The starting design is a nanobody modelled against a GRAM domain-containing protein from Bacillota, possibly just one domain of it.

Target: MKSFVCSLCHNGILGGGLYLDSQSLTYKANKLTVDKKYRNLVLPMQEIKEISWKWVVFPIATVNMKNGELYKFVIFNKSRFAKWFQEYSR

Starting nanobody: QVQLVESGGGLVQAGGSLRLSCAASGFTISNKFNAWYRQAPGKEREWVAAIASGDGITRYADSVKGRFTISRDNAKNTVYLQMNSLKPEDTAVYYCNVYDFGSDGDEITYWGQGTQVTVSA

Structure prediction before any mutation:
């Protein structure tokens, strides 16, 4: 399991942790004031279609799910995340 | 309702220091990205520094790294840019910028009107 400092881009930029292993990509919010649905967001690796990147002063990942849902994260160490995401996704 | 007001600009000699402030009203800045940009005459606006939401991870343009420090006071809802060892090439209008995201992940951007910094040789 690899961990990353991240924020979820949803009604603000919500600080948290992002945890990656072969089964899932999991976001855990730092604060209880985050909406319940997003406090512990588990994205199964098999349901992730792709991740795309945009630079907005920090790297923004858009996680595109097979069902069409989109989740946006700030992932401060883009290169390290991309490396391990590739390793765990194959 | 939403406003970003920059202050602290002025004329300073090379090697001097200035501290810029960006006071936000109408929204809370602590859960948003805050950044400084600058635009010199005849040049494109360029990014200078950014501070992330929450714990405040910072990033700097190479041209200012080691000389400028971005910080945020969440209680005062204010972002600062401490500029040390100023050079004539730092002469520009400095803009405060806030990035936010809506519930659908759409980008929301706010800009201040800018404050002039002039560094004389």
């Amino acid at each position: 399991m690899k961990s990353f400092v991240c924020s979820l881009c949803h009604n603000g930029i919500l600080g948290g942790g992002l945890y990656l292993d072969s089964q899932s990509l999991t976001y855990k919010a730092n604060k209880l004031t985050v909406d319940k649905k997003y406090r512990n967001l588990v994205l199964p690796m098999q349901e992730i279609k792709e991740i795309s990147w945009k630079w907005v002063v920090f790297p923004i990942a858009t996680v595109n799910m097979k069902n069409g849902e989109l989740y946006k994260f700030v992932i401060f160490n883009k290169s390290r995340f991309a490396k391990w995401f590739q390793e765990y996704s194959r | 309702q939403v406003q970003l007001v920059e202050s602290g600009g002025g004329l300073v000699q090379a090697g001097g220091s200035l501290r810029l402030s960006c006071a936000a009203s109408g929204f809370t800045i602590s859960n948003k990205f805050n950044a400084w940009y600058r635009q010199a005459p005849g040049k494109e606006r360029e990014w200078v520094a950014a501070i992330a939401s929450g714990d405040g991870i910072t990033r700097y343009a190479d041209s200012v790294k080691g000389r400028f420090t971005i910080s945020r006071d969440n209680a005062k809802n204010t972002v600062y840019l401490q500029m040390n060892s100023l050079k004539p090439e730092d002469t520009a209008v400095y803009y405060c910028n806030v990035y936010d995201f809506g519930s659908d992940g759409d980008e929301i951007t706010y800009w201040g009107q800018g404050t002039q910094v002039t560094v004389s040789a």

Numbering is sequential along each chain, with no antibody scheme. The nanobody's CDR1, CDR2 and framework gather around the target's hydrophobic I13, V57, F58 and F76, while CDR3 makes backbone hydrogen bonds along the target's H10 to G12 loop. All structures and shifts in binding here are computed, and none has been checked by measurement. Mutations are always in the binder, and are kept only when a mutant beats the incumbent, the best design so far.

What happens with G to D at position 102 and G to A at position 105, both in CDR3? Computed binding drops sharply. The glycines make backbone hydrogen bonds to the target's N11 and K72, respectively. The mutant has no reliable pose, so its contacts cannot explain the drop.

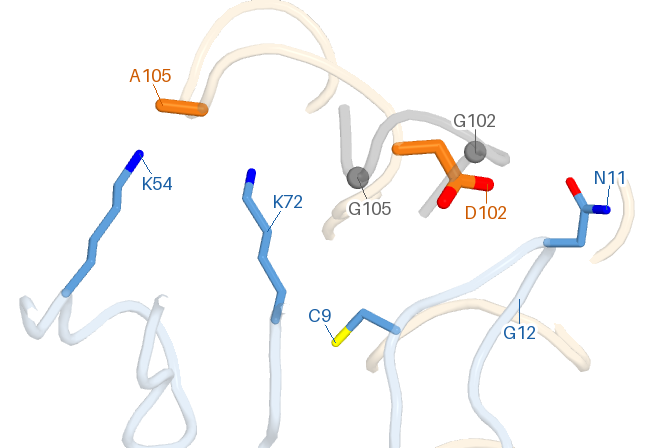
G to D at position 102 and G to A at position 105 near target N11 and K72, with old side chains gray, new ones orange and target residues blue. Throughout, dashed lines are the polar contacts of just the one model drawn; the discussion ignores those that don't recur across predictions.

How about S to A at position 53 in CDR2, with S to I at position 103 and G to L at position 105 in CDR3? Predicted affinity falls. Hydrogen bonds to the target's I13, H10, N11 and K72 give way to packing: A53 on I13, I103 on N11, and L105 on L70 and K72. That packing may be poor compensation.

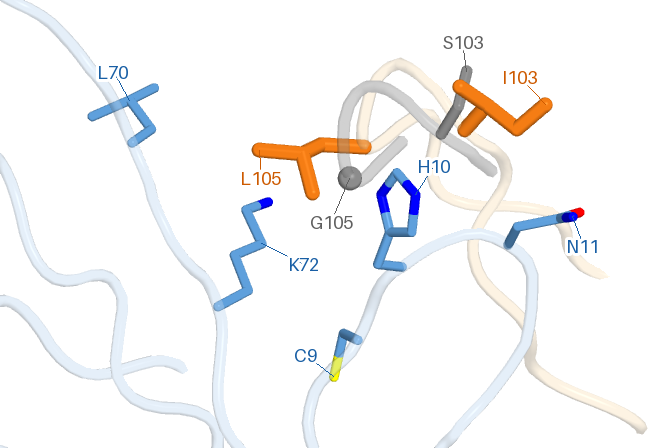
G to L at position 105 and S to I at position 103, with target H10, N11, L70 and K72.

Does CDR3 accept S to R at position 103 and E to H at position 107? The pair is expected to hurt. In the incumbent, S103 bonds to the target's H10 and N11, and E107 forms a salt bridge with its K54. Histidine removes that negative charge, though no trustworthy pose shows what follows.

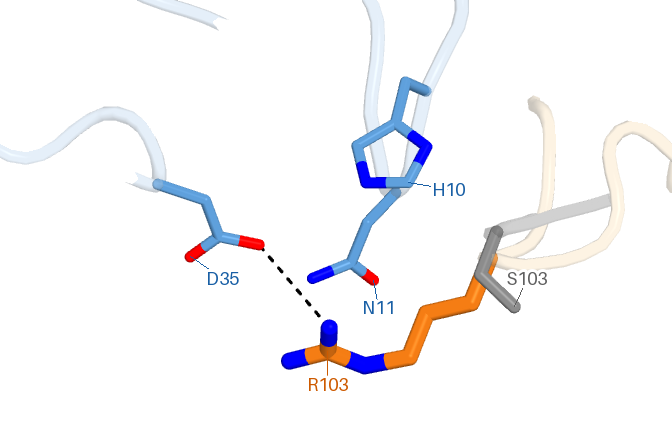
S to R at position 103, with target H10, N11 and D35.

What comes of A to L at position 52, I to F at position 57, R to M at position 59 and F to W at position 101? Computed binding goes far down. The original CDR2 residues cover the target's W55, F58 and F76, while CDR3's F101 lies against its C9, I13 and I60. Added bulk could crowd these surfaces, but the pose is too uncertain to tell.

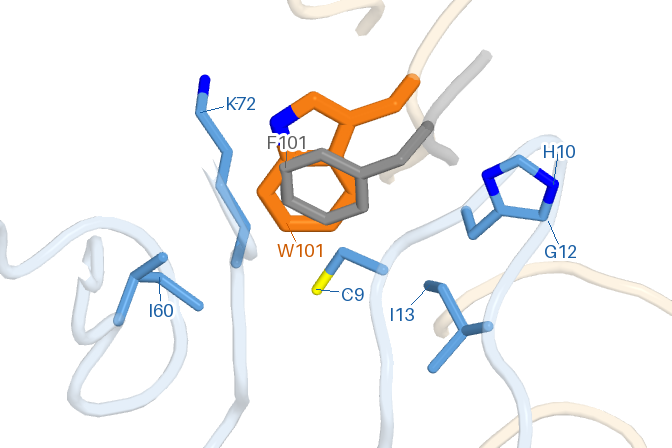
F to W at position 101, with target C9, I13 and I60.

Consider F to Q at position 33, I to T at position 51, F to G at position 101 and G to I at position 105: how do they fare? They are predicted to be very damaging, and no dependable pose emerges. CDR1's F33 packs against the target's I13, V57, F58 and V74, whereas CDR2's I51 only grazes F58. Replacing both phenylalanines with polar or minimal residues plausibly strips away hydrophobic cover.

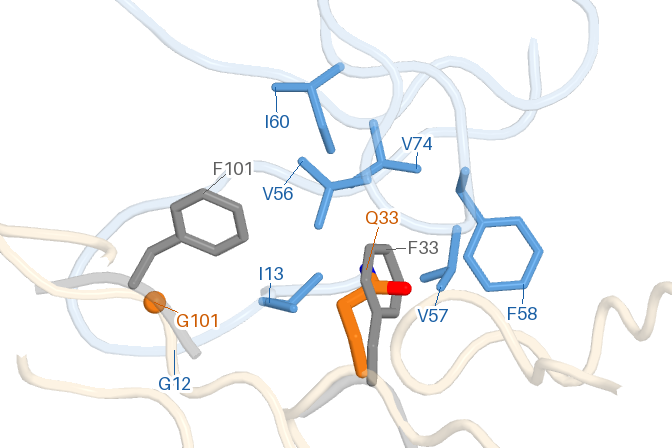
F to Q at position 33 and F to G at position 101, laid onto the incumbent's pose, with target I13, V57, F58 and V74.

What about F to I at position 33, I to G at position 57 and F to L at position 101? This mutant is much less likely to bind, by the model, and cannot be placed reliably. Both aromatic sites stay hydrophobic but shrink, and glycine removes the CDR2 side chain resting on the target's F76. Their effects cannot be separated.

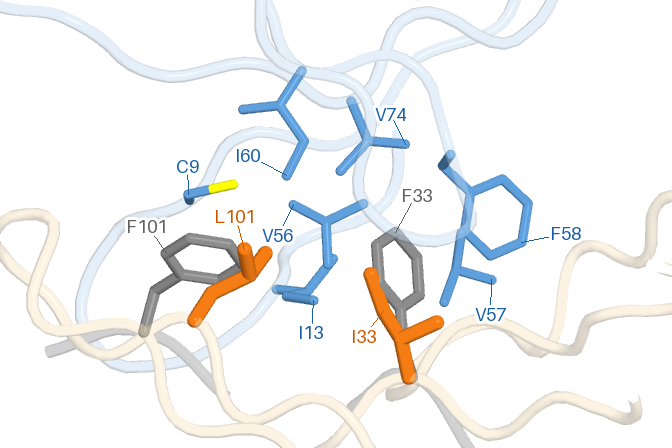
F to L at position 101 and F to I at position 33, with target C9, I13, F58 and I60.

Where do I to L at position 51 and G to Y at position 102 lead? Predicted affinity goes down. L51 still brushes the target's F58, Y102 keeps the backbone bond to its N11, and the binder's I57 gains packing on V5. The contacts offer no explanation.

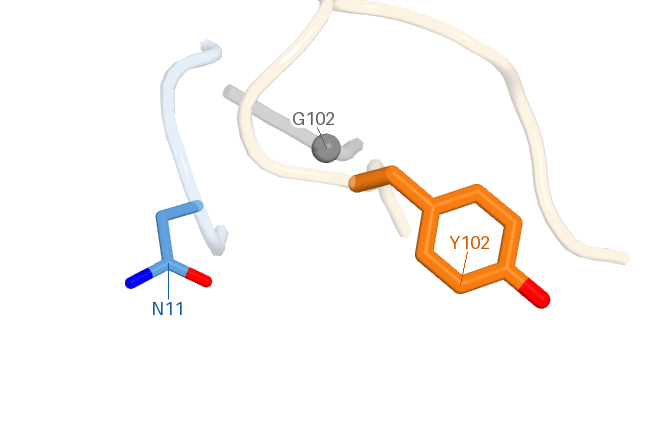
G to Y at position 102, beside target N11.

What is the effect of I to R at position 57 and E to I at position 107? They are predicted to be tolerated, with no clear gain, so the incumbent stays. R57 still packs on the target's F76, presumably through its hydrocarbon stem. The salt bridge to K54 disappears, as do hydrogen bonds from the binder's N31 and S53 to I13, suggesting these are dispensable here.

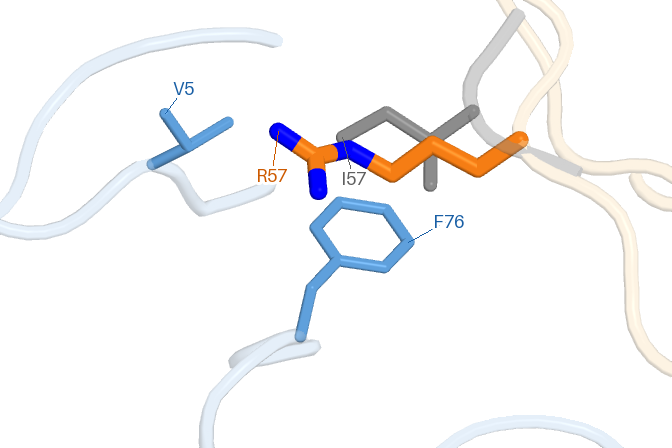
I to R at position 57, with target V5 and F76.

How does the design respond to R to E at position 59 and S to P at position 103? Computed binding plunges, and the pose becomes uncertain. Glutamate is shorter than the arginine lying on the target's W55 and F58, and opposite in charge. Proline lacks a backbone NH and could disturb CDR3's bonding to the target's H10 and N11.

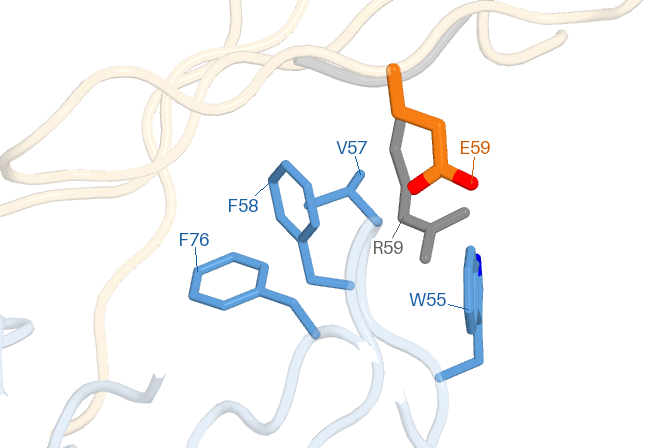
R to E at position 59, laid onto the incumbent's pose, with target W55, V57 and F58.

What do F to I at position 33 and G to A at position 105 do together? Predicted affinity rises, making this the incumbent. I33 retains the target's I13 and F58 but releases V57 and V74. A105 keeps the backbone bond to K72 and adds packing there, possibly the source of the gain. Both mutations appeared in losing mutants, so context matters.

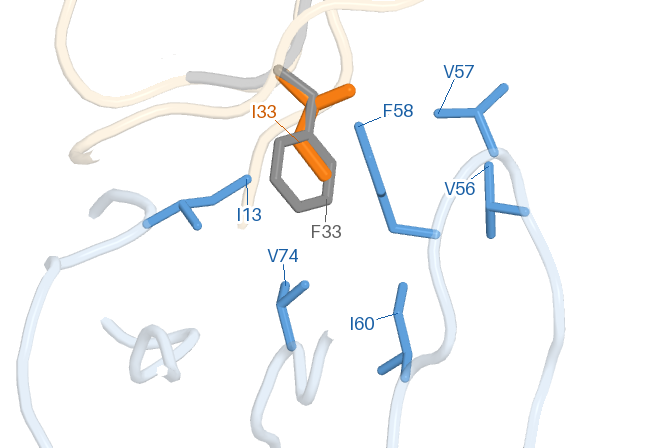
F to I at position 33, with target I13, V57, F58 and V74.

Can CDR3 take Y to P at position 99, G to D at position 102, A to G at position 105 and E to I at position 107? The set is expected to hurt badly. Y99 lies on the target's V56, and A105 on its K72. Losing those side chains while proline constrains the loop could be responsible, but there is no credible pose to check.

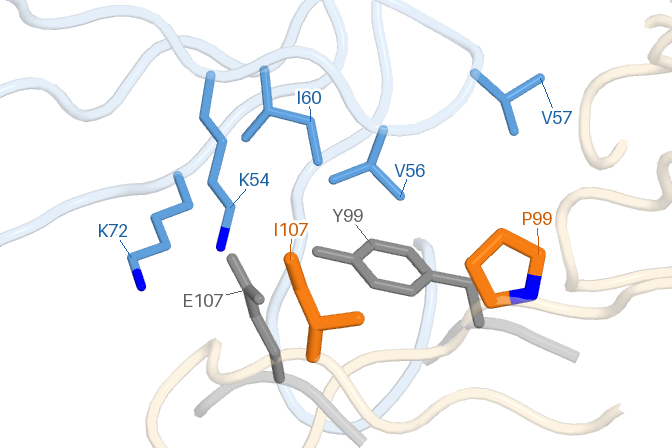
Y to P at position 99 and E to I at position 107, with target K54, V56 and V57.

What follows from N to I at position 31 in CDR1 and I to L at position 51? Computed binding declines. I31 preserves the backbone bond to the target's I13, and L51 remains marginal. The binder's S53 loses I13 while its R59 gains a bond to the V57 backbone, an exchange that does not clearly account for the result.

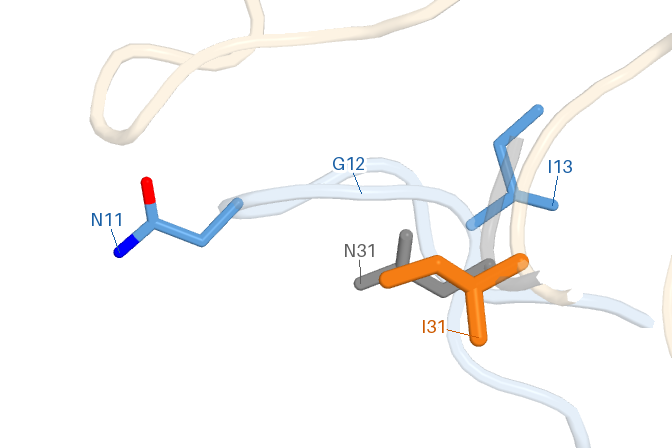
N to I at position 31, with target N11, G12 and I13.

How do A to F at position 52, R to F at position 59, Y to L at position 99 and E to D at position 107 fare? Predicted affinity falls steeply, with no convincing pose. New rings may crowd the target's W55, F58 and F76, while shorter CDR3 side chains may fall short of its V56 and K54.

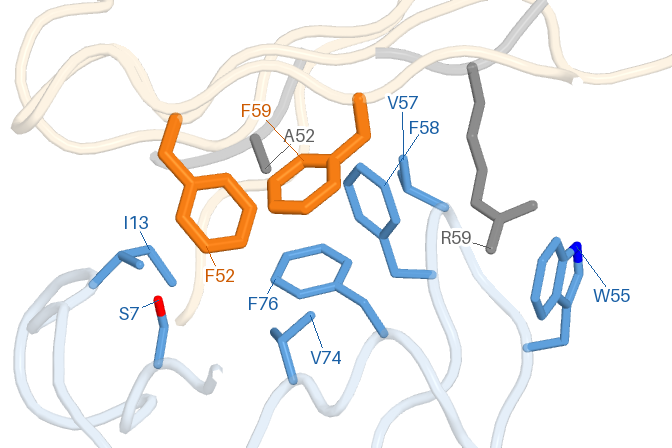
A to F at position 52 and R to F at position 59, with target W55, F58 and F76.

And A to I at position 52 with E to L at position 107? The pair is predicted to be advantageous and joins the incumbent. I52 brings more hydrocarbon to the target's F58 and F76, and L107 trades the K54 salt bridge for packing on V56. The binder's D100 gains a bond to the G12 backbone, though S53 leaves I13 and F101 leaves I60. Better hydrophobic filling is a plausible cause.

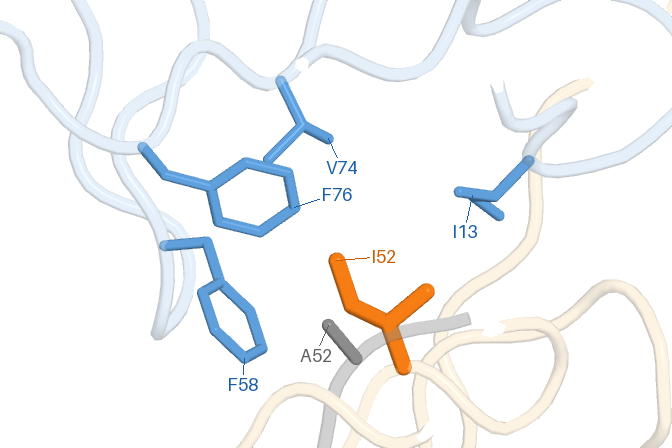
A to I at position 52, with target I13, F58, V74 and F76.

What results from I to M at position 51, G to D at position 54, G to D at position 102 and D to N at position 106? Computed binding goes up, and all are kept. In CDR2, M51 skims the target's F58 and D54 approaches its positively charged K31. In CDR3, D102 retains the N11 backbone bond and N106 makes no lasting contact. I52 gains the target's V74, F101 regains I60, and L107 leaves V56. No single mutation can be credited.

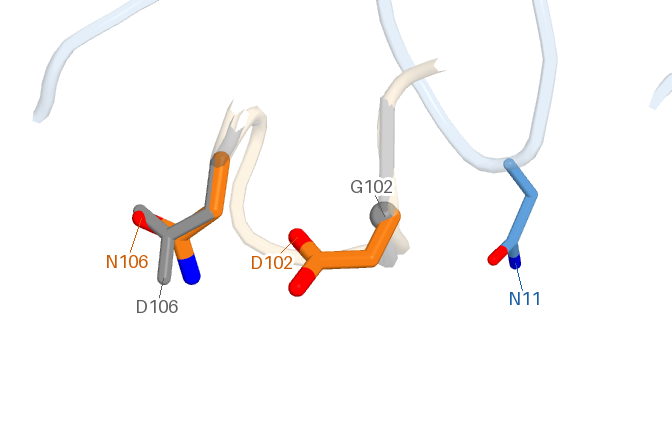
G to D at position 102 and D to N at position 106, with target N11.

What of I to A at position 52, Y to M at position 99 and A to D at position 105? The mutant is far less likely to bind, by the model. A52 loses the target's I13 and V74, while M99 keeps V56 and V57. D105 bonds to H10 but stops packing on K72, and S103 loses its bonds to H10 and N11. These losses apparently outweigh new bonds from the binder's S53 to S7 and I13.

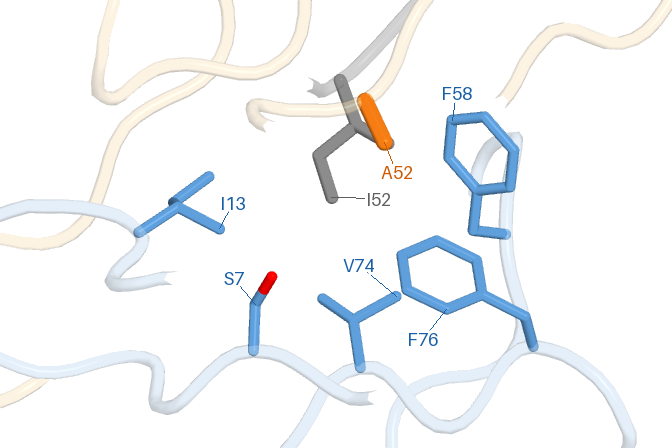
I to A at position 52, with target I13, F58, V74 and F76.

How do R to I at position 59 and S to Q at position 103 compare? They are predicted to be damaging. Q103 preserves the backbone bonds, but I59 gives up arginine's packing on the target's W55 and F58 and its bond to the V57 backbone. The binder's A50 also loses F58. Position 59 seems the likelier cause.

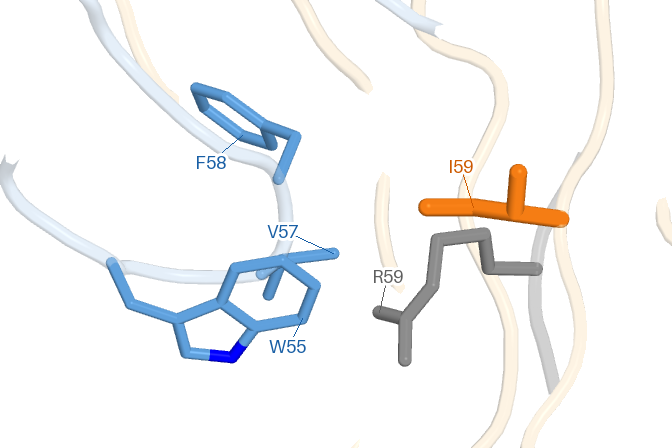
R to I at position 59, with target W55, V57 and F58.

Within CDR2, what do M to I at position 51, I to D at position 52 and S to A at position 53 bring? Predicted affinity drops. I51 stays peripheral and A53 picks up the target's I13, but D52 loses I13 and V74, and F101 loses I60. A carboxylate against the target's F58 and F76 is probably costly.

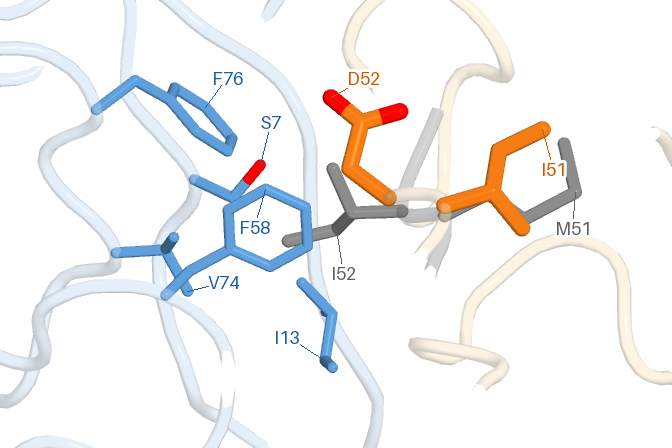
I to D at position 52 and M to I at position 51, with target I13, F58, V74 and F76.

What happens with N to L at position 34 in CDR1, plus S to A at position 53 and D to G at position 55 in CDR2? They are expected to help, and this mutant becomes the incumbent. None of these positions steadily touches the target before or after, so any effect is presumably indirect, perhaps through loop shape.

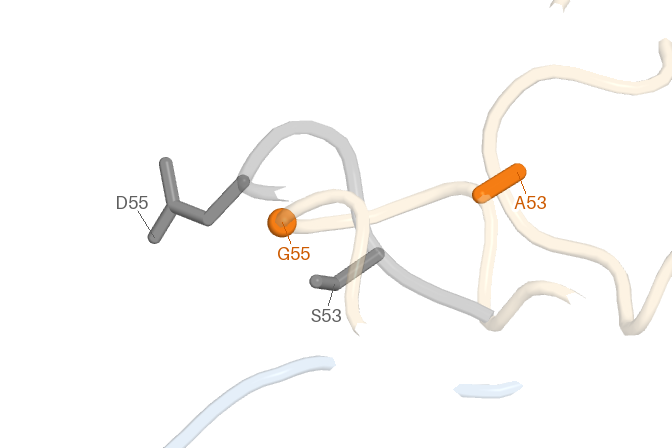
D to G at position 55 and S to A at position 53, with no target residue near enough to draw.

That mutant is the best overall, with a confidently modelled interface and predicted binding far above the start.

Final nanobody: QVQLVESGGGLVQAGGSLRLSCAASGFTISNKILAWYRQAPGKEREWVAAMIADGGITRYADSVKGRFTISRDNAKNTVYLQMNSLKPEDTAVYYCNVYDFDSDANLITYWGQGTQVTVSA

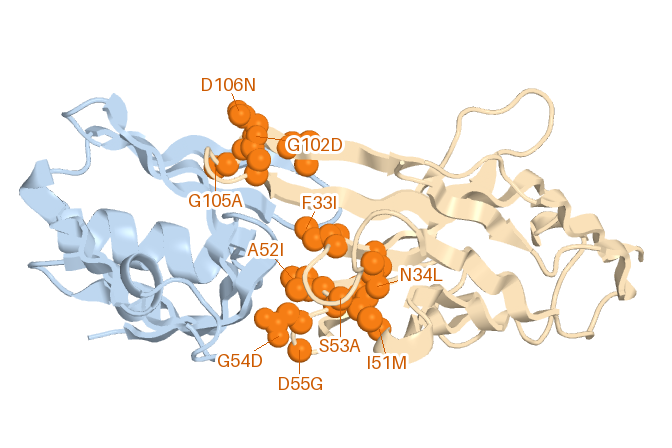
The final complex, with the target pale blue, the binder pale orange and side chains that differ from the start as orange spheres.

The predictions favor hydrophobic cover for the target's I13, V57 and F58, using isoleucine at binder positions 33 and 52, supported by A50 and framework Y37 and W47. They favor keeping F101 against the target's C9 and I13, Y99 against its V56 and V57, and R59, whose long chain packs on W55 and F58 while bonding to the V57 backbone. Binder positions 101 to 103 should keep their backbone bonds to the target's H10 to G12 loop, with a small alanine at position 105 against K72. In the final model, the binder's D54 pairs with the target's K31 and bonds to the G15 backbone, while the original salt bridge from position 107 appears unnecessary.

The predictions discourage aspartate at position 52 or a return to alanine there, proline at positions 99 or 103, and replacing R59, F101 or S103. Every mutation was tested alongside others, so these preferences are inferences from combinations.